# Minibinder design review: an ArsR family transcriptional regulator

The target was a bacterial transcriptional regulator of the ArsR family.

Target sequence: MSTAARALPHPDLVDVDLPQVLFALSDPTRLHLVRELDAQGPLSVAQCQAAGGDVPKSTFSHHLRTLREAGLIWSIPDGRRRTIELRRDDVDHRFPGLLAAVLATGRGGATAPDLPDLTPAPSRSASTVRATS

Starting binder sequence: GKDDDDDEDLIKELERFAEEVLEAISKSKDPNMRLLAELLRALYEAFIKSPKRSSEEIREFREFLKQFRAEIRRQISDDD

All structures and binding changes described here came from computed predictions of each variant's interface, not from measurement.

## 1. Candidate E38N, F47D, K52Y, E60D

Together, E38N, F47D, K52Y and E60D were expected to reduce affinity sharply, so the starting binder remained the working design. Binder F47 in helix 2 had grazed target L115, and binder E60 in helix 3 had grazed target T119, while the other two positions had no stable contact. The variant could not be placed reliably on the target. Such light contacts hardly explained the loss, although exchanging an aromatic ring for aspartate, a poor helix former, may have destabilized helix 2.

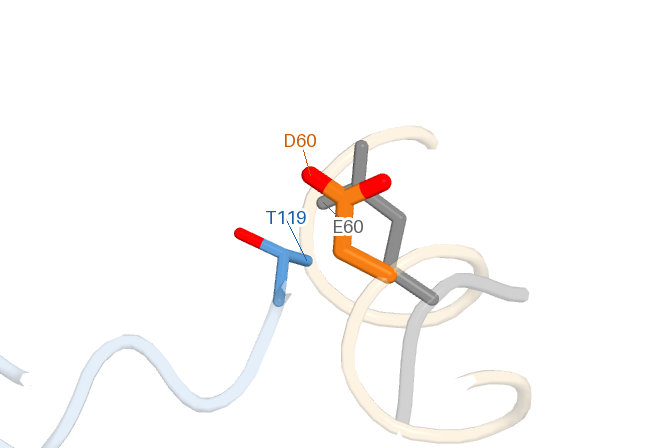
E60D near target T119, with the variant overlaid on the earlier pose, the old side chain in gray, the new one in orange and the target residue in blue. Here and below, any dashes link polar atoms that lie close in one sampled model; the text counts only contacts that most of the models share.

## 2. Candidate A42S, A46L

The helix 2 pair A42S and A46L was also predicted to reduce affinity greatly and was dropped. Binder A42 had lightly touched target A101 and T105, and binder A46 had rested against target L115. No dependable binding arrangement emerged afterward. Leucine may have been too bulky, or serine too polar, but the two effects could not be separated.

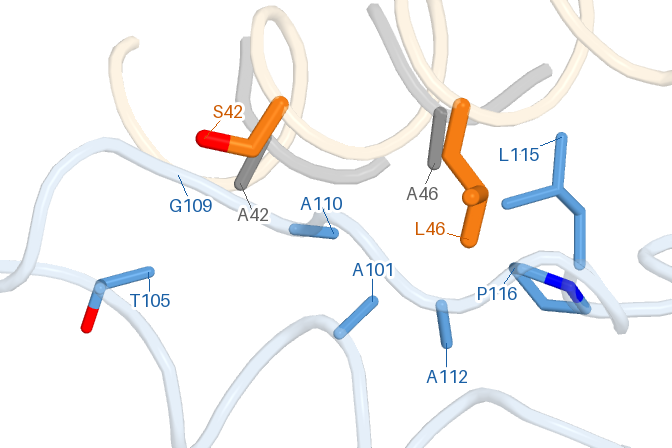
A46L and A42S overlaid on the earlier pose, near target A101, T105 and L115.

## 3. Candidate S26R, F64Q, F68L, Q75R

Combining S26R in helix 1 with F64Q, F68L and Q75R in helix 3 was expected to enhance affinity greatly, and all four entered the working design.

The binder shifted on the target. Its F64 had lain against target L18, P19, L22 and L118, whereas Q64 kept the L18 contact and formed a hydrogen bond to that residue's backbone. At binder position 68, leucine met target P19 and F23, where phenylalanine had met P19 and L22. Binder R75 leaned on target F23, as the glutamine had. Binder position 26, previously without a steady partner, now placed a positive charge near target R124, which would ordinarily be unfavorable.

Plausibly, replacing two large rings let helix 3 settle against the hydrophobic patch, with the glutamine amide adding a directional anchor. No single substitution could be credited, however.

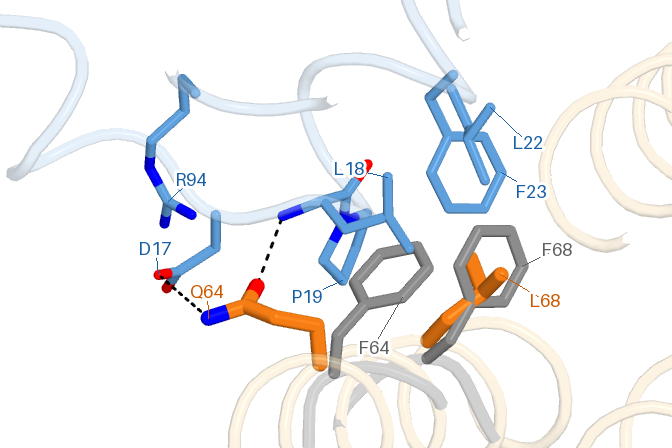
F64Q and F68L with target L18, P19, L22 and F23, the old binder superimposed on the new pose.

## 4. Candidate S50R

The loop substitution S50R was expected to enhance affinity and was carried forward. Serine had made no lasting contact, while arginine just reached target P96. The pose moved again, and binder E60 gained a salt bridge to target R94. Since the arginine's own contact was so light, the benefit may have come indirectly, through the repositioning and the new charge pair.

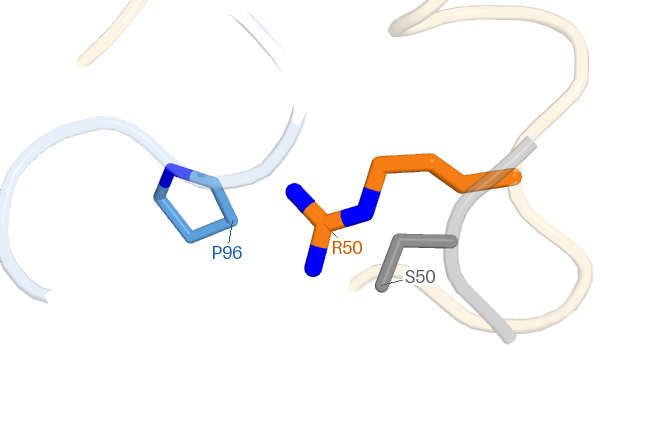
S50R beside target P96.

## 5. Candidate E38Y, A42I, F61H, L68Y

Predicted affinity fell steeply with E38Y, A42I, F61H and L68Y, and none was kept. In helix 2, binder E38 had skimmed target T105, and binder A42 had sat against target A101. In helix 3, binder F61 had contacted target L18, and binder L68 had covered target P19 and F23. The variant had no trustworthy pose. Enlarging three side chains may have crowded the interface, and histidine offered a more polar partner for the target leucine, but the cause was not isolated.

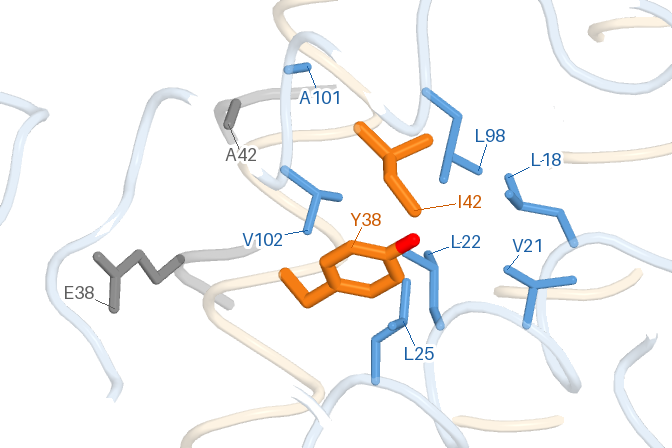
E38Y and A42I mapped onto the earlier pose, with target L22, L25, L98, A101 and V102.

## 6. Candidate L39P, Q64L

With L39P and Q64L, the binder was expected to lose much of its affinity, and the working design stood. Binder L39 had nestled against target L25 and V102. Binder Q64 had contacted target D17 and L18, with a hydrogen bond to the L18 backbone. The new complex could not be modelled with confidence. Either substitution could have been responsible: proline tends to break a helix, and a leucine side chain cannot make glutamine's hydrogen bond.

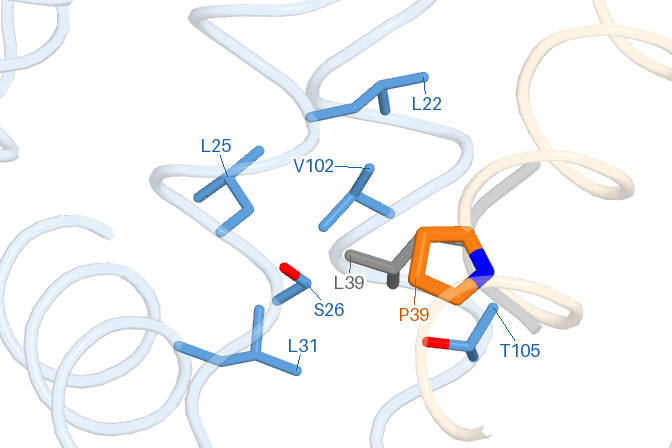
L39P placed on the earlier pose, among target L22, L25, S26 and V102.

## 7. Candidate Q67M

Q67M in helix 3 left expected affinity essentially unchanged and was not adopted. Glutamine had only brushed target D17 and P19, whereas methionine lay more fully against both, with a shift in pose. The added contact brought no evident benefit, perhaps because a nonpolar side chain suited the proline better than the charged aspartate.

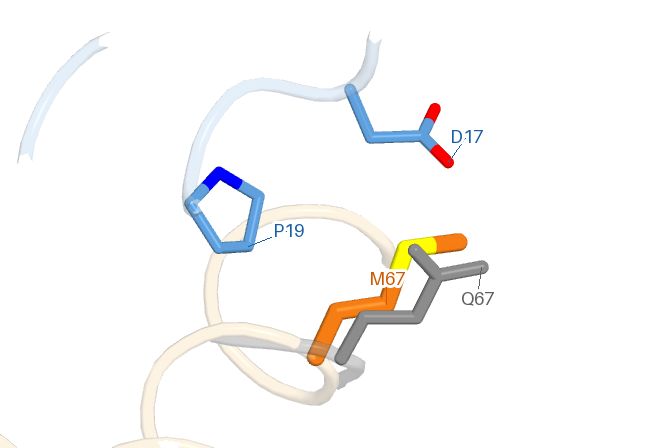
Q67M next to target D17 and P19.

## 8. Candidate F17L, E45V

F17L in helix 1 and E45V in helix 2 were together predicted to enhance affinity, and both joined the working design. Neither binder position held a steady contact with the target before or after, so their contacts did not explain the gain. The pose did shift, possibly because the binder's helices fitted together differently and presented an altered surface.

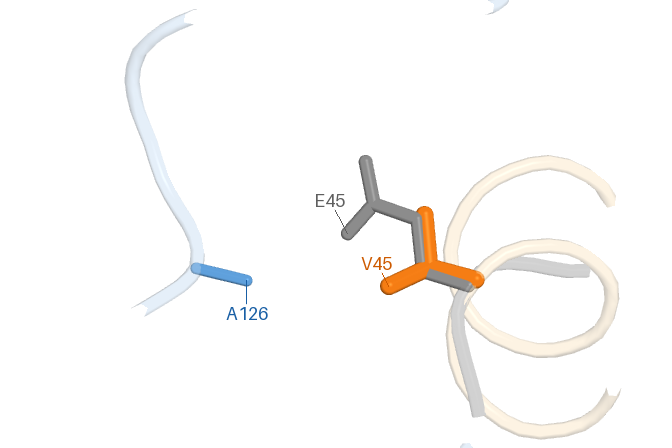
E45V and target A126, with the old binder aligned to the new pose.

## 9. Candidate K49A, D80Q

No appreciable change in affinity was expected from K49A and D80Q, and the pair was set aside. Binder position 49 in helix 2 and position 80 at the C terminus lacked persistent target contacts in both versions. Removing these two opposite charges together appeared to matter little to the interface.

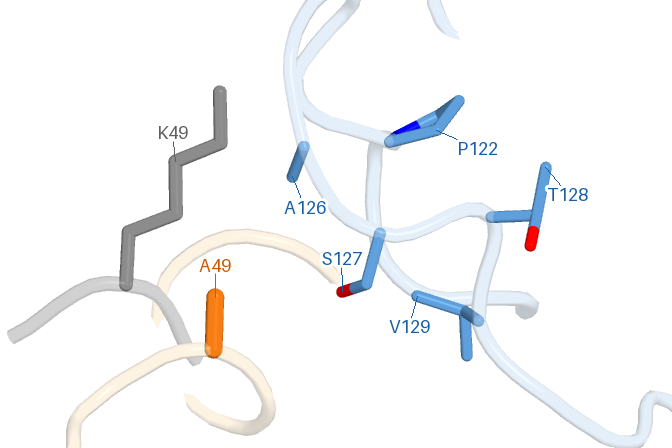
K49A with target P122, A126, S127, T128 and V129.

## 10. Candidate Q67M

Tried on the updated working design, Q67M again left predicted affinity about level, and glutamine stayed. Binder Q67 by now rested on target P19, and methionine kept that contact while adding target D17. In two backgrounds, then, more contact at this position had not produced a better design.

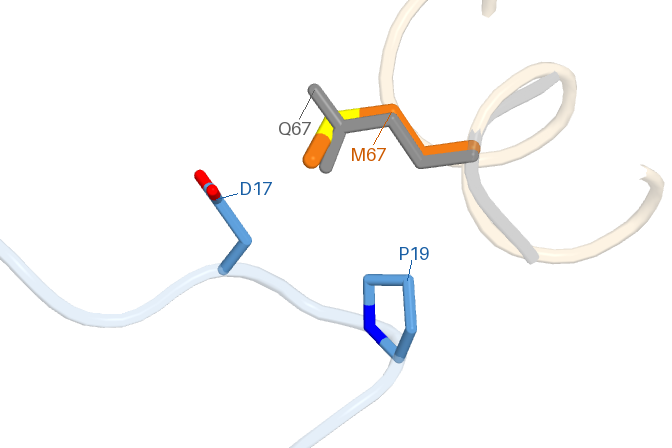
Q67M beside target D17 and P19, with the old binder superimposed on the new pose.

## 11. Candidate D5A, E15R

The helix 1 substitutions D5A and E15R were expected neither to enhance nor to reduce affinity, and were not retained. Binder position 5 had no regular target partner with either side chain. Binder E15 had grazed target L118, and arginine grazed both L118 and T119. These glancing contacts involved uncharged residues, which may explain why reversing the charge did so little.

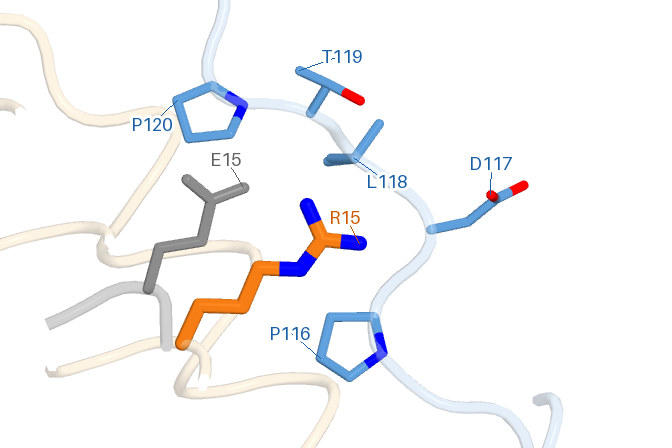
E15R alongside the target segment from P116 to P120.

## 12. Candidate E19K, E38R

Modelled affinity held roughly steady with E19K and E38R, leaving the working design as it was. Binder position 19 in helix 1 had no stable contact in either form. In helix 2, binder E38 had lightly touched target T105 and A110; in a shifted pose, arginine skimmed target T105, G106, P116, D117 and L118. The longer side chain reached more of the target but apparently gripped none of it firmly.

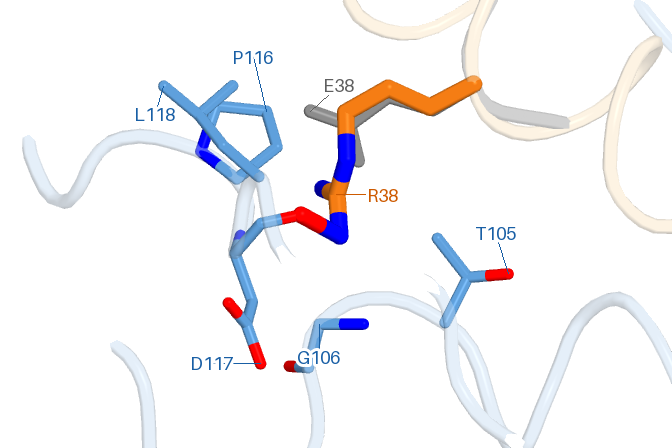
E38R with target T105, G106, P116, D117 and L118, the old binder overlaid on the new pose.

## 13. Candidate E15H, L68R

A large reduction in affinity was expected for E15H with L68R, and the candidate was discarded. Binder E15 had made only marginal contact with target L118, whereas binder L68 had been seated on target P19 and F23. No reliable pose was found for the variant. L68R was the likelier cause, since it brought a charge to a nonpolar patch and position 15 had already tolerated arginine.

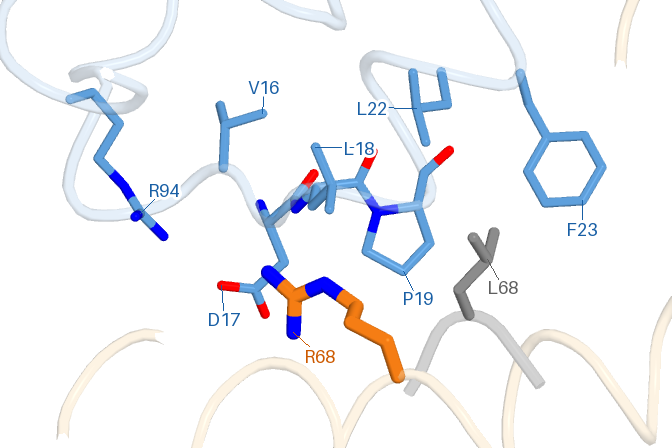
L68R set onto the earlier pose, near target P19, L22, F23 and R94.

## 14. Candidate E15R

On its own, E15R made no meaningful difference to expected affinity and was not carried forward. The glutamate's faint contact with target L118 became equally faint arginine contacts with target D117, L118 and T119. Although the opposite charge of D117 was nearby, no salt bridge was seen.

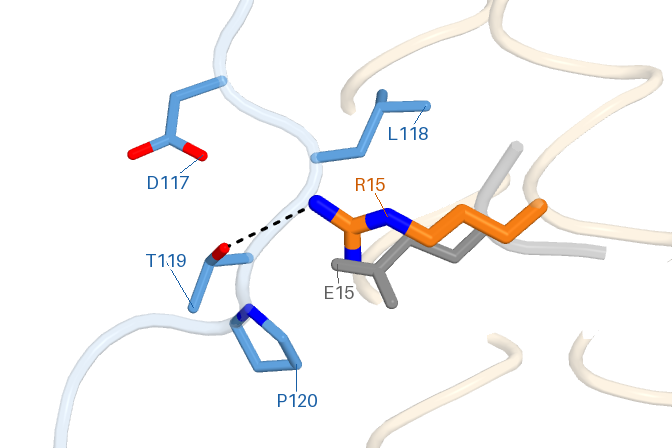
E15R near target D117, L118, T119 and P120.

## 15. Candidate K2L, L35T, A42I, L43R

The set K2L, L35T, A42I and L43R was predicted to reduce affinity severely and was rejected. Binder K2, in the N-terminal loop, had no steady contact, but the other three lay on the binding face of helix 2. Binder L35 had fitted against target S26, D27, P28 and L31, binder A42 against target A101, and binder L43 against target L18, L22 and L98.

The variant's placement was too uncertain to assign new contacts. Arginine in a leucine cluster would probably be costly, and the β-branched threonine and isoleucine may have disturbed both the helix and its fit, though their shares of the loss were unknown.

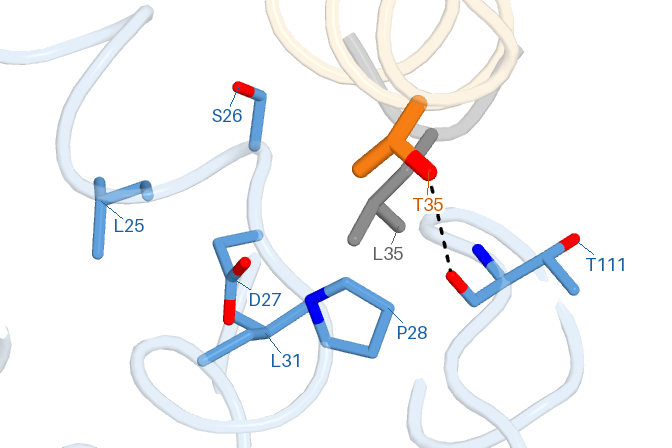
L35T with target S26, D27, P28 and L31.

## 16. Candidate L43K, R50Q

L43K with R50Q was likewise expected to reduce affinity greatly, so neither was kept. Binder L43 had engaged target L18, L22 and L98, and binder R50 had just reached target P96. The variant yielded no convincing complex. A second large loss with a positive charge at position 43 suggested that this site needed a hydrophobic side chain, although giving up the previously beneficial R50 may also have contributed.

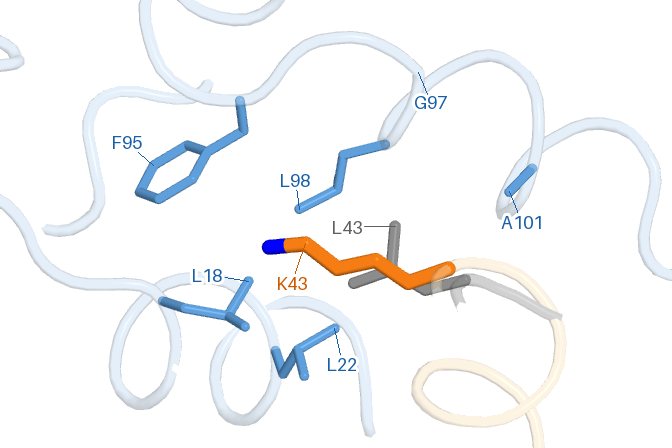
L43K overlaid on the earlier pose, among target L18, L22, F95 and L98.

## 17. Candidate E15S

Expected affinity was about the same with E15S, and the working design kept its glutamate. Serine lightly touched target L118 and P120, where glutamate had brushed only L118. Acidic, basic and small polar side chains had thus fared alike at this helix 1 position, consistent with a peripheral role.

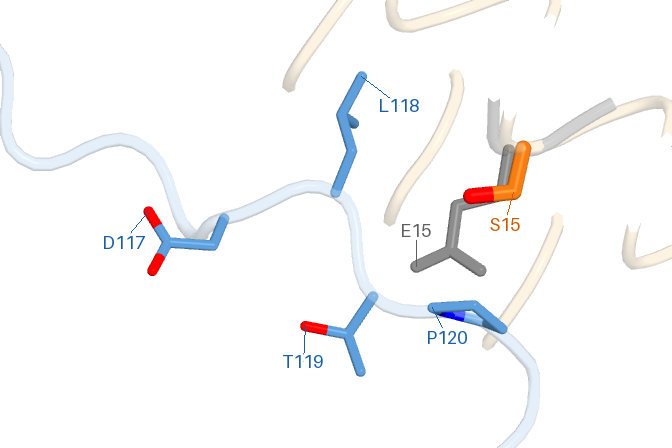
E15S beside target D117, L118, T119 and P120.

## The resulting design

Candidate 8 was the best overall and was expected to enhance affinity greatly over the starting binder. It carried S26R, F64Q, F68L and Q75R from candidate 3, S50R from candidate 4, and its own F17L and E45V. Its interface was predicted with confidence.

Final binder sequence: GKDDDDDEDLIKELERLAEEVLEAIRKSKDPNMRLLAELLRALYVAFIKRPKRSSEEIREFREQLKQLRAEIRRRISDDD

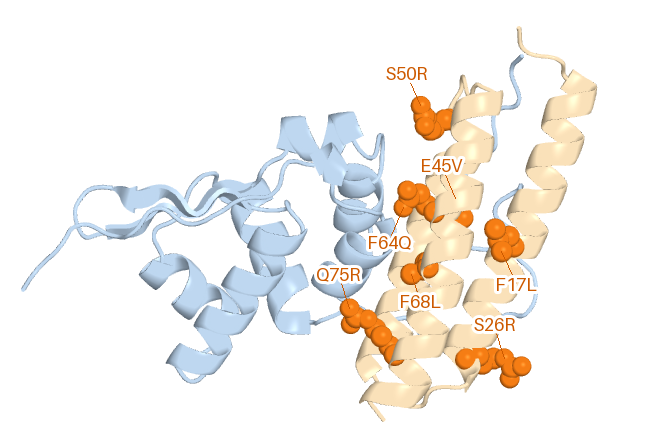
The whole final complex, with the target in pale blue, the binder in pale orange and the side chains that differ from the start as orange spheres.

## What the predictions favored

The predictions favored a hydrophobic face on binder helix 2. L35 lay against target S26, D27, P28 and L31; binder L36 against target L22, F23 and S26; binder L39 against target L25, S26 and V102; and binder L43 against target L18, L22 and L98. A small alanine at binder position 42 faced target A101. Toward the target's C terminus, L118 was held by binder L22, R41 and Y44, and P120 by binder I48, none of which was varied.

On helix 3, the favored pattern was an aromatic F61 against target L18, a glutamine at 64 able to bond to that residue's backbone, and a leucine at 68 over target P19 and F23. Binder M33, E71 and R75 also surrounded target F23. Arginine at binder position 50 and the L17 and V45 pair were favored despite little or no direct contact.

The predictions argued against positive charges at binder positions 43 and 68, proline within helix 2, and larger side chains at 42, although each was tested only alongside other substitutions. They gave no reason to pursue extra peripheral contacts from binder positions 15, 38 or 67, and favored preserving the leucine-rich face with its neighboring backbone hydrogen bond.